Lecture notes: a nanobody on the edge strand of a Roadblock domain

The surface covered by the binder in these notes is a mixed one. At its centre runs an exposed β-strand whose backbone is free to pair with a strand from a partner. On one side lies a helix offering greasy side chains interspersed with positive charges, and on the other a loop rich in acidic residues leads into a second helix. The target is a Roadblock/LAMTOR2 domain-containing protein from an unclassified Caldivirga, and the binder is a nanobody, a single antibody domain with three variable loops (CDR1 to CDR3). Everything said here about structure or binding comes from computer prediction, and nothing was measured.

Target sequence: MSKSGLMVRLRELVDSYLRDVGGDVLGIIITNDEGLPIMYRTLIDLDVNAISALYTLAANQLKGLGLKTRLGDVEYMLVSYSGYVLYAERLYGDLTLIAVAGKDASIGIVMYVTGKYAERFNESLRSMKTG
Starting binder sequence: QVQLVESGGGLVQTGGSLRLSCAASGRISSTALIGWFRQAPGKEREFVSSIDLSRGNTFYANSVKGRFTISRDNAKNTVYLQMNSLKAEDTAVYYCAADLDDLYVIYPAEFYDYWGQGTQVTVSS

Predicted complex (target, then binder):
């Protein structure tokens, strides 16, 4: 796939996702397992590097918990902060989609729509060199 | 149309420092993503660092984190890469790259539309 075509598809996919969550998601980050984001778009001022890096540290601790206690793999994370909600869902390989939502977001919609879009993101990302 | 010109490369001893500059001309969006990539002989081009000009988010490859610092001029037409504690494995041609899309894609090189000609950095022992 040409570079222009993949970028257009990714932009259209992100635009469609942000529309379908109804304005509840204020930032989307896709990060690797080292905490380096591959892509992001934010509608508010977010520290993307800090979110990606610190989420990854926390996720590694939760992964360790699941392994040590034999509860299994982490499939998603939902954290409610005083100002925002962070929802993170595993994509293919070592990638994770992180959505930052407003405190008053419809969390059920965020989780449902994010899960629905995860496979479409996976399709686009498999054609990328994610490094 | 954007043109990028790198400068500041050269020969330096292990442990030394260099500062690379990327001068941008033409229509640079206030939302541009400016990145540094490097390519050693026989290797693929790899991500080094980037800065989002809209909010100032900075990103670093793990291999350079803590040693390299990306920054920008107050005029916002020049991006710098301060390279400290240089090692032999940092030897490469360093490229400045820019993407003007409103979706930030950080490290796959194929998503950057504009590229400079490159500047050679050689680290000798």
């Amino acid at each position: 796939m040409s570079k222009s075509g993949l970028m257009v598809r990714l932009r259209e996919l992100v635009d469609s996702y942000l529309r379908d969550v109804g304005g509840d998601v204020l930032g989307i980050i896709i990060t690797n397992d080292e905490g380096l984001p591959i892509m992001y778009r934010t509608l508010i001022d977010l520290d993307v590097n800090a979110i990606s890096a610190l989420y990854t540290l926390a996720a590694n601790q939760l992964k360790g918990l699941g392994l040590k206690t034999r509860l299994g793999d982490v499939e998603y994370m939902l954290v409610s902060y005083s100002g925002y909600v962070l929802y993170a869902e595993r994509l293919y390989g070592d990638l994770t989609l992180i959505a930052v939502a407003g405190k008053d977001a419809s969390i059920g919609i965020v989780m449902y729509v994010t899960g629905k879009y995860a496979e479409r993101f996976n399709e686009s990302l498999r054609s990328m060199k994610t490094g | 149309q954007v043109q990028l010109v790198e400068s500041g490369g050269g020969l330096v001893q292990t442990g030394g420092s260099l500062r690379l500059s990327c001068a941008a001309s033409g229509r640079i969006s206030s939302t541009a993503l400016i990145g540094w990539f490097r390519q050693a002989p026989g290797k693929e081009r790899e991500f080094v660092s980037s800065i989002d000009l809209s909010r100032g988010n900075t990103f670093y490859a793990n291999s350079v984190k803590g040693r390299f610092t990306i920054s920008r001029d107050n005029a916002k037409n020049t991006v710098y890469l301060q390279m400290n504690s240089l090692k032999a494995e940092d030897t490469a041609v360093y490229y400045c790259a820019a993407d003007l899309d409103d979706l930030y894609v950080i490290y796959p090189a194929e998503f950057y539309d504009y590229w400079g000609q490159g500047t050679q950095v050689t680290v000798s022992s």

Residues are numbered sequentially along each chain as shown, not by an antibody scheme. In the starting model, CDR3 of the binder did most of the work. The backbones of its Tyr104 and Ile106 paired with Tyr40 and Ile38 of the target strand. Leu103 and Phe111 lay against the first helix, near Leu10 and Met7, while Asp101 and Asp113 faced the target's Arg11 and Lys3. From CDR2, Arg55 reached the acidic loop at Asp45, and Asn57 and Phe59 met the start of the second helix around Val48. At each step, mutations were made on the template, meaning the best design so far.

Step 1. Two mutations were made together: tyrosine in place of Phe59, in CDR2, and glutamate in place of Tyr112, late in CDR3. Binding of the target by this binder after the pair was predicted to deteriorate greatly, so the starting design remained the template. Phe59 had rested against Pro37, Tyr40, Val48 and Asn49 of the target, whereas Tyr112 had only grazed Lys3. The model of the double mutant was too uncertain to show where either new side chain went. Tyrosine adds a polar hydroxyl to a largely greasy contact, which may have hurt, but the two changes cannot be separated.

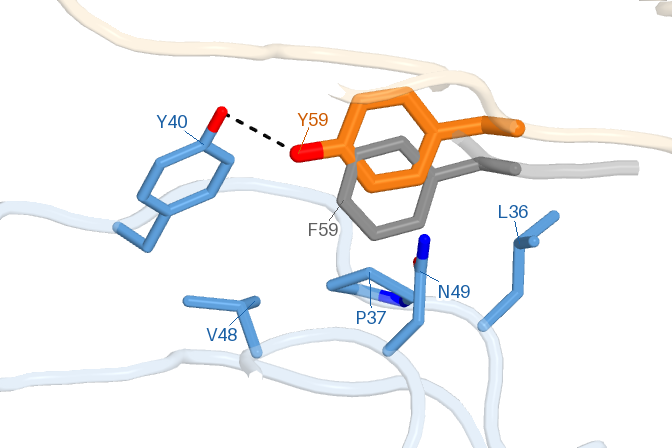
Close-up of tyrosine in place of Phe59, with the old side chain in gray, the new one in orange, and the target's Leu36, Pro37, Tyr40, Val48 and Asn49 in blue. The close-ups each come from a single predicted structure, whose polar contacts are dashed; the text goes by what most predictions agree on, which may be fewer bonds.

Step 2. The next pair was glutamine in place of Arg55, in CDR2, and phenylalanine in place of Tyr112. If both are made, binding to the target is likely to be much poorer, and the template did not change. Arg55 had formed a salt bridge with the target's Asp45 and a hydrogen bond with Thr42. Glutamine is polar but uncharged, so it could not have kept that salt bridge, a possible part of the loss. Again the predicted complex was too unsure to give reliable contacts, and the share of each mutation is unknown.

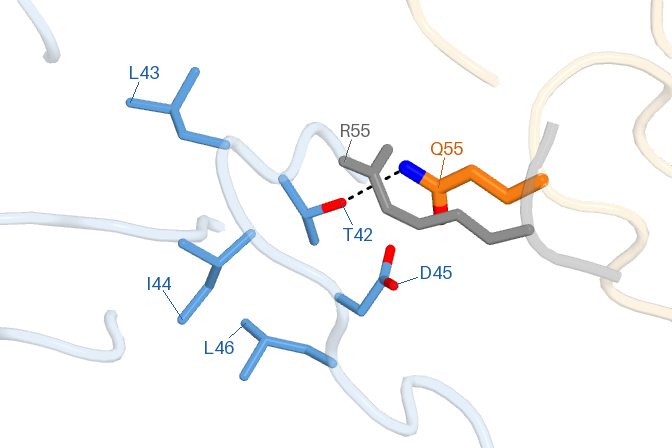
Close-up of glutamine in place of Arg55, with the target's Thr42, Leu43, Ile44, Asp45 and Leu46.

Step 3. Here a single mutation put leucine in place of Asn57, in CDR2. Following it, this binder was expected to bind the target less tightly, by a clear margin, and the template was kept. The asparagine side chain had made a hydrogen bond to the backbone of the target's Val48 while also touching that residue. Leucine still touched Val48 and gained contact with Tyr40, but it has no polar group with which to replace the hydrogen bond. That loss probably outweighed the extra greasy contact.

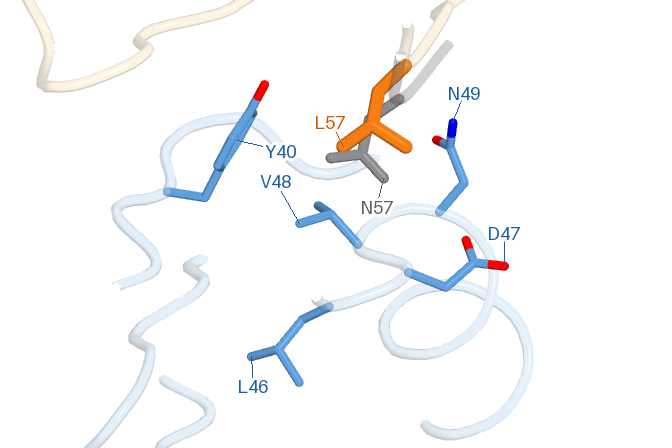
Close-up of leucine in place of Asn57, with the target's Tyr40, Leu46, Asp47, Val48 and Asn49.

Step 4. Two CDR3 mutations came together: lysine in place of Tyr104, in the stretch paired with the target strand, and glutamine in place of Asp113, near the loop's end. Binding of the target by this binder after the pair was predicted to improve clearly, and the double mutant became the template. Lys104 kept both the backbone pairing with Tyr40 and the contact with its side chain. Gln113 held no lasting contact, so the salt bridge from Asp113 to the target's Lys3 was gone. Since contacts were lost rather than gained, they do not explain the improvement, nor do they show which mutation brought it.

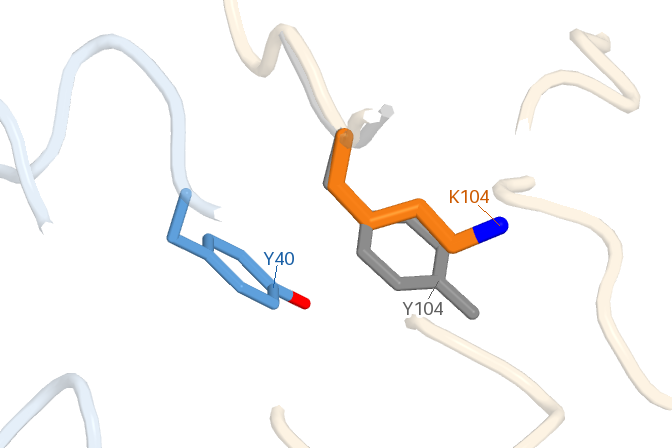
Close-up of lysine in place of Tyr104, with the target's Tyr40.

Step 5. On this new template, isoleucine was put in place of Arg55 and valine in place of Lys104. If both are made, binding to the target is likely to be much poorer, so neither was carried forward. Arg55 had hydrogen bonds to Thr42 of the target and contact with Asp45; Ile55 kept only light touches on Tyr40, Asp45 and Leu46. Val104 preserved the backbone pairing with Tyr40 and still lay against it. A greasy isoleucine beside an acidic loop is a plausible weakness, but valine may have contributed as well.

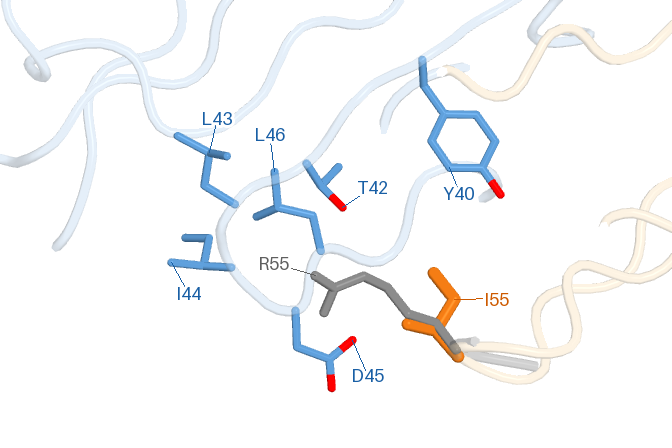
Close-up of isoleucine in place of Arg55, with the target's Tyr40, Thr42, Leu43, Ile44, Asp45 and Leu46.

Step 6. This time glycine alone took the place of Arg55. Following this mutation, the binder was expected to bind the target more tightly, by a clear margin, and Gly55 entered the template. The arginine's hydrogen bonds to Thr42 disappeared, leaving only a slight touch on Asp45. Nearby, however, the side chain of the binder's Asn57 now made hydrogen bonds to the backbones of the target's Leu46 and Val48. Perhaps the removal of a bulky side chain let Asn57 settle more closely.

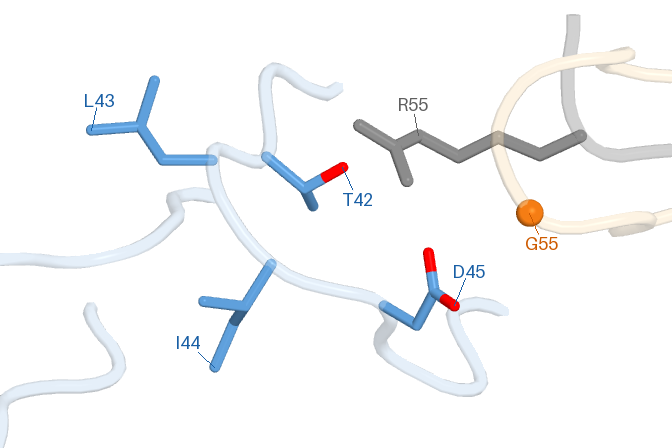
Close-up of glycine in place of Arg55, with the target's Thr42, Leu43, Ile44 and Asp45.

Step 7. The mutation was tyrosine in place of Lys104, restoring the residue of the starting design while leaving Gly55 and Gln113 in place. Binding of the target by this binder after the change was predicted to deteriorate greatly, and Lys104 stayed in the template. Both side chains touched the target's Tyr40, and both versions kept the backbone pairing there. Tyr104 even came with added contacts elsewhere, from Leu103 to Arg41 and from Tyr107 to Pro37. The contacts therefore give no reason for the loss, though this step does isolate the preference for lysine over tyrosine.

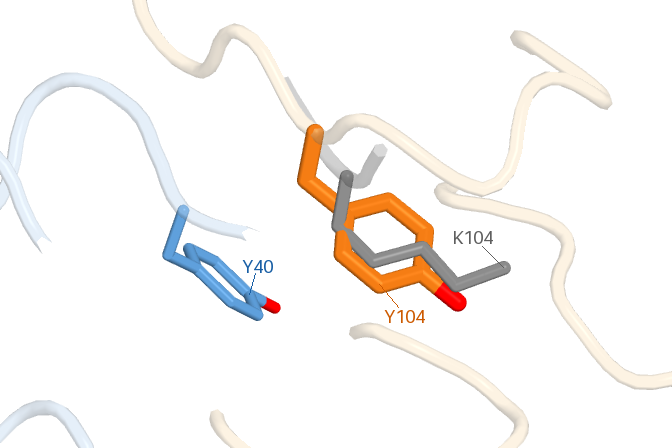
Close-up of tyrosine in place of Lys104, with the target's Tyr40.

Step 8. Methionine was put in place of Ile106, at the heart of the strand-like part of CDR3. If this mutation is made, binding to the target is likely to be much poorer, and the template was unchanged. Ile106 had nestled against Pro37, Ile38 and Tyr40 of the target, with its backbone paired to Ile38. Met106 kept the pairing and the contacts with Ile38 and Tyr40 but lost Pro37. Both side chains are greasy, so polarity is not the issue; the longer, more flexible methionine may simply fit less well. The size of the drop goes beyond what the contacts show.

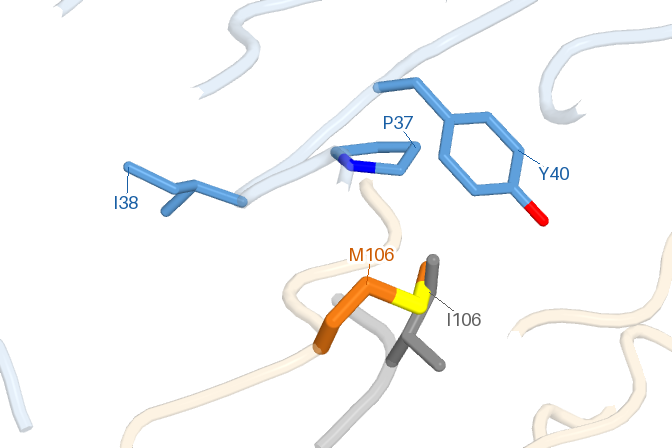
Close-up of methionine in place of Ile106, with the target's Pro37, Ile38 and Tyr40.

Step 9. Tryptophan was introduced in place of Asp102, in CDR3. Following this mutation, the binder was expected to bind the target far less tightly, and Asp102 was retained. The aspartate had sat against the target's Arg41. Trp102 also lay against Arg41 and reached Leu43 besides, so contact was not lacking. What vanished was a negative charge beside a positive one, which is a likely reason for the decline.

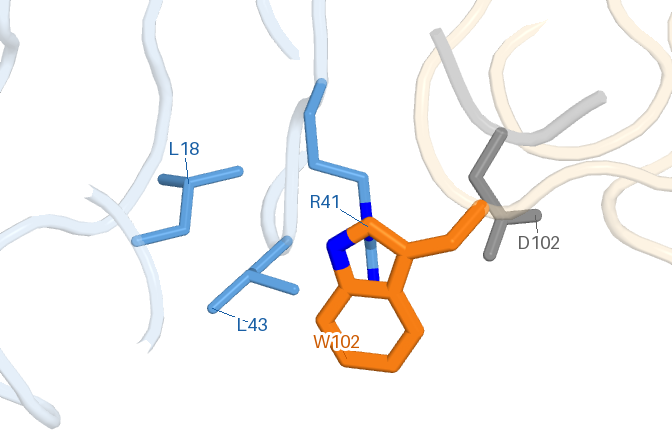
Close-up of tryptophan in place of Asp102, with the target's Leu18, Arg41 and Leu43.

Step 10. Arginine was placed at Glu110, in the later half of CDR3. Binding of the target by this binder after the change was predicted to remain comparable, and without a gain the template stood. Glu110 had made only slight contact with the target's Lys3. Arg110 turned to Met128, touching it and making a hydrogen bond to its backbone. These new contacts may have been offset by the loss of a negative charge near Lys3.

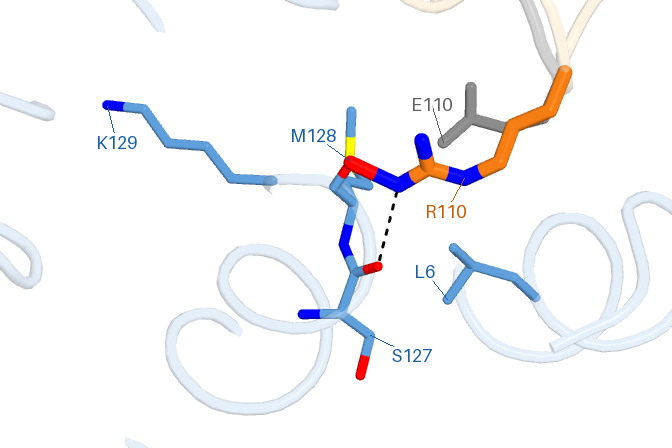
Close-up of arginine in place of Glu110, the old binder laid onto the new pose, with the target's Leu6, Ser127, Met128 and Lys129.

Step 11. Proline was put in place of Ala109, next to the existing Pro108 in CDR3. If this mutation is made, binding to the target is likely to be better, by a clear margin, and Pro109 joined the template. Neither alanine nor proline held a lasting contact with the target, and a hydrogen bond from Tyr107 to the backbone of Pro37 was lost. The contacts thus do not explain the gain. Proline's ring restricts the backbone, so a stiffer loop is one possibility.

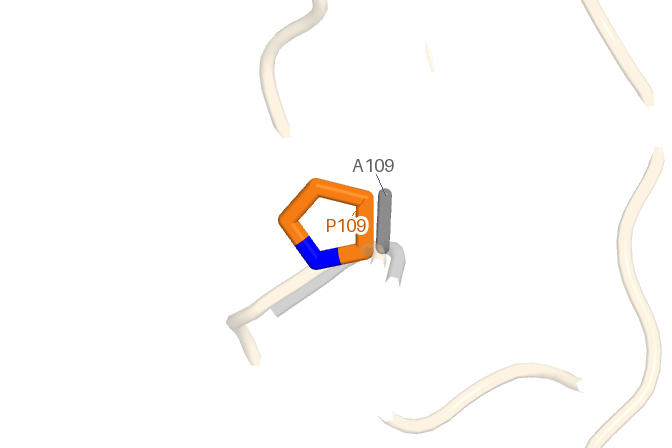
Close-up of proline in place of Ala109, where no target residue is close enough to be drawn.

Step 12. Lysine was put in place of Leu103, the CDR3 residue facing the first helix. Following this mutation, the binder was expected to bind the target less tightly, by a clear margin, and the template kept its leucine. Leu103 had rested against Leu10, Arg11 and Val14 of the target. Lys103 gave up Leu10 but gained a salt bridge with Asp15. It also lay near Arg11 and Arg41, and that crowding of positive charges may have cost more than the salt bridge returned.

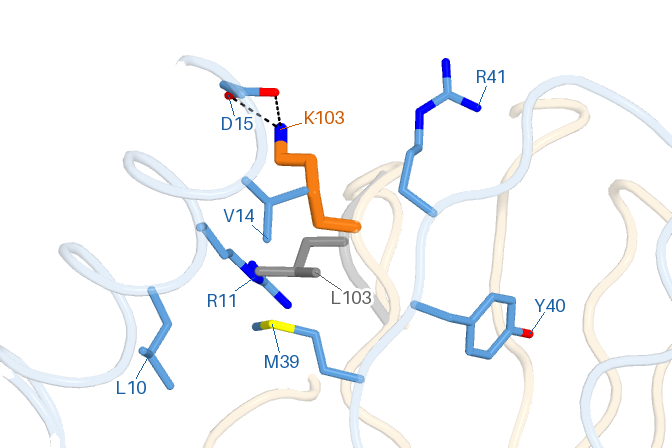
Close-up of lysine in place of Leu103, with the target's Leu10, Arg11, Val14, Asp15, Met39, Tyr40 and Arg41.

Step 13. Two CDR3 mutations were combined: phenylalanine in place of Asp101 and serine in place of Leu103. Binding of the target by this binder after the pair was predicted to deteriorate clearly, and neither was kept. Phe101 stayed against the target's Arg11 but could not form the salt bridge that Asp101 had made. Ser103 exchanged greasy contacts for hydrogen bonds, one from its backbone to Arg11 and another to Asp15. The small, polar serine probably covered the helix poorly, though this pair alone cannot divide the blame.

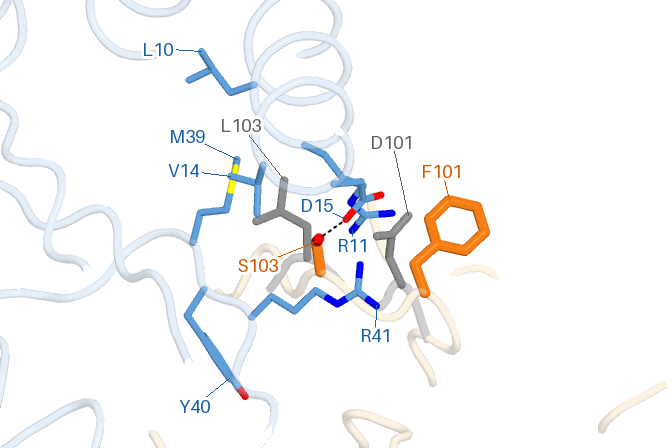
Close-up of serine in place of Leu103 and phenylalanine in place of Asp101, with the target's Leu10, Arg11, Val14, Asp15, Met39, Tyr40 and Arg41.

Step 14. Leucine was put in place of Phe111, near the end of CDR3. If this mutation is made, binding to the target is likely to be much poorer, so Phe111 stayed. Both side chains touched the target's Met7, and with leucine present Asp101 and Leu103 also made contact with it. The tally of contacts therefore does not reveal the problem. Leucine is smaller and lacks an aromatic ring, so it may fill the space beside Met7 less completely.

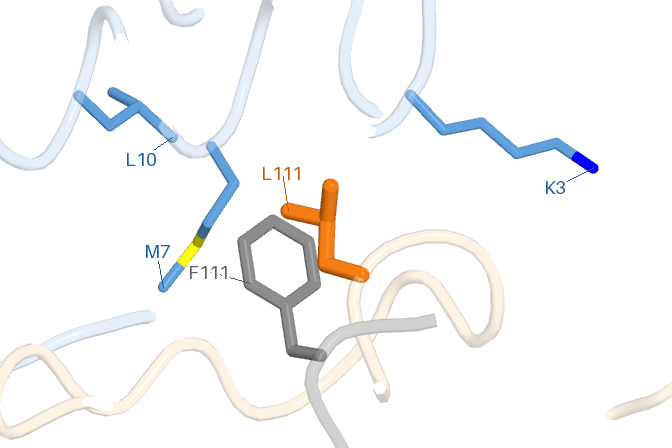
Close-up of leucine in place of Phe111, with the target's Lys3, Met7 and Leu10.

Step 15. Asparagine was put in place of Thr31, in CDR1, together with arginine in place of Gly55, in CDR2. Following the pair, this binder was expected to bind the target less tightly, by a clear margin, and the template was left as it was. Residue 31 had no lasting contact in either form. Arg55 recovered its hydrogen bonds to the target's Thr42, but Asn57 lost those to the backbones of Leu46 and Val48. The bulk of arginine may have disturbed its neighbour, although a contribution from Asn31 cannot be excluded.

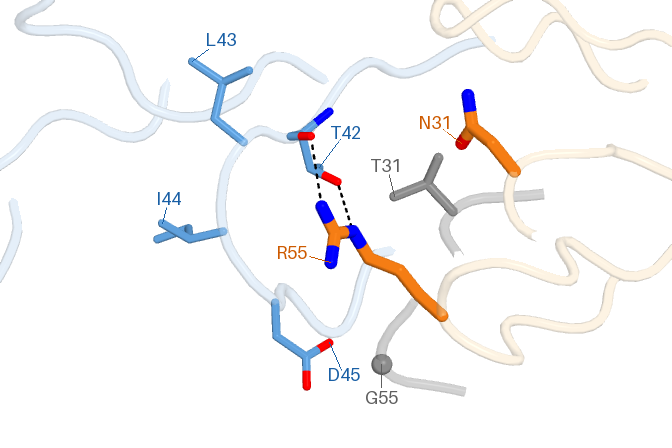
Close-up of arginine in place of Gly55 and asparagine in place of Thr31, with the target's Thr42, Leu43, Ile44 and Asp45.

Step 16. Aspartate was put in place of Asn57, a change of similar size but different charge. Binding of the target by this binder after the mutation was predicted to deteriorate greatly, and Asn57 was retained. The asparagine had made hydrogen bonds to the backbones of Leu46 and Val48 and touched Val48. Asp57 lost all of these and sat close to the target's Asp47, where repulsion between two negative charges is the likely reason.

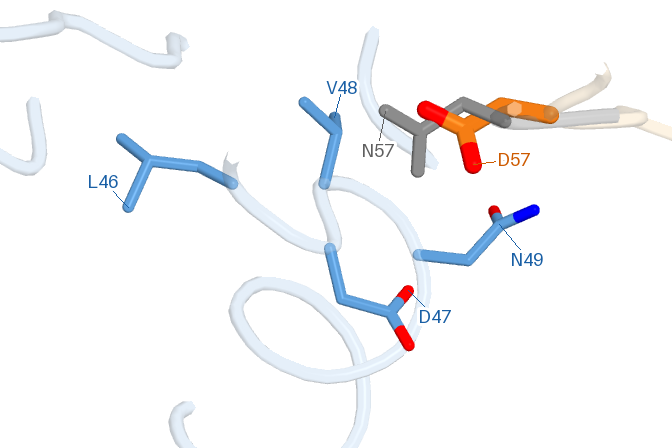
Close-up of aspartate in place of Asn57, with the target's Leu46, Asp47, Val48 and Asn49.

Step 17. Asparagine was put in place of Asp101, in CDR3. If this mutation is made, binding to the target is likely to be comparable, and the template was not replaced. Asn101 remained against the target's Arg11 but, being uncharged, lost the salt bridge. Tyr107 gained contact with Leu36, which may have helped to balance the account.

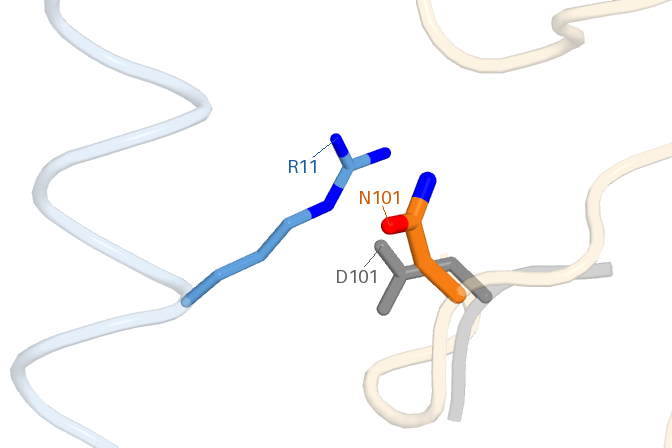
Close-up of asparagine in place of Asp101, with the target's Arg11.

The best design overall was the template set at Step 11, which differs from the start by Gly55, Lys104, Pro109 and Gln113. It was predicted to bind far better than the starting design, and its modelled interface is confident.

Final binder sequence: QVQLVESGGGLVQTGGSLRLSCAASGRISSTALIGWFRQAPGKEREFVSSIDLSGGNTFYANSVKGRFTISRDNAKNTVYLQMNSLKAEDTAVYYCAADLDDLKVIYPPEFYQYWGQGTQVTVSS

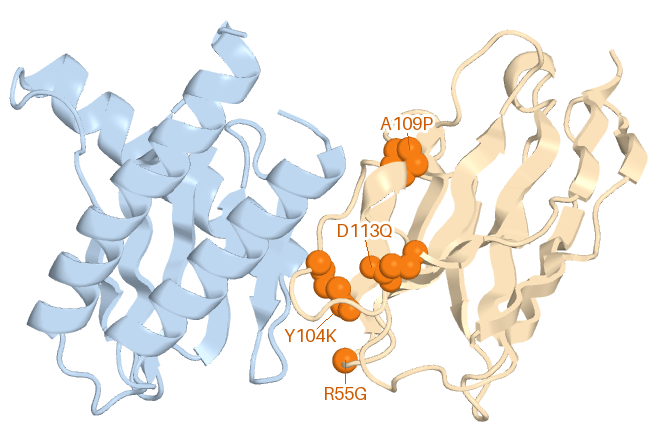
The whole final complex, with the target in pale blue, the binder in pale orange, and the side chains that differ from the start shown as orange spheres.

What does this target want from a binder? The predictions favor a CDR3 that runs along the target strand, its backbone pairing with Ile38 and Tyr40. Within that stretch, position 106 calls for isoleucine, as even methionine was costly. Position 104 favors lysine over tyrosine; valine also did badly there, but only in company with another mutation. Pairing alone is not enough, since it survived in all of these poorer variants.

Against the first helix, position 103 needs a greasy side chain such as leucine, and position 111 a full aromatic ring. Aspartate should stay at 102, beside Arg41, whereas the charge at 101 appears dispensable and position 110 tolerates either sign. In CDR2, position 57 needs an uncharged polar side chain that can reach the backbones of Leu46 and Val48; leucine lacks the hydrogen bonds, and aspartate brings a negative charge near Asp47. Position 55 favors glycine, even though arginine can reach the acidic loop. Proline at 109 helps without touching the target.

Some doubts remain. Glutamine at 113 was tested only alongside Lys104, and the mutations at 59 and 112 were never tried alone, so their separate effects are unknown. The broader caution is that a longer list of contacts did not reliably mean better predicted binding: what to avoid is trading a well-suited side chain for extra contacts, or placing a charge beside its like.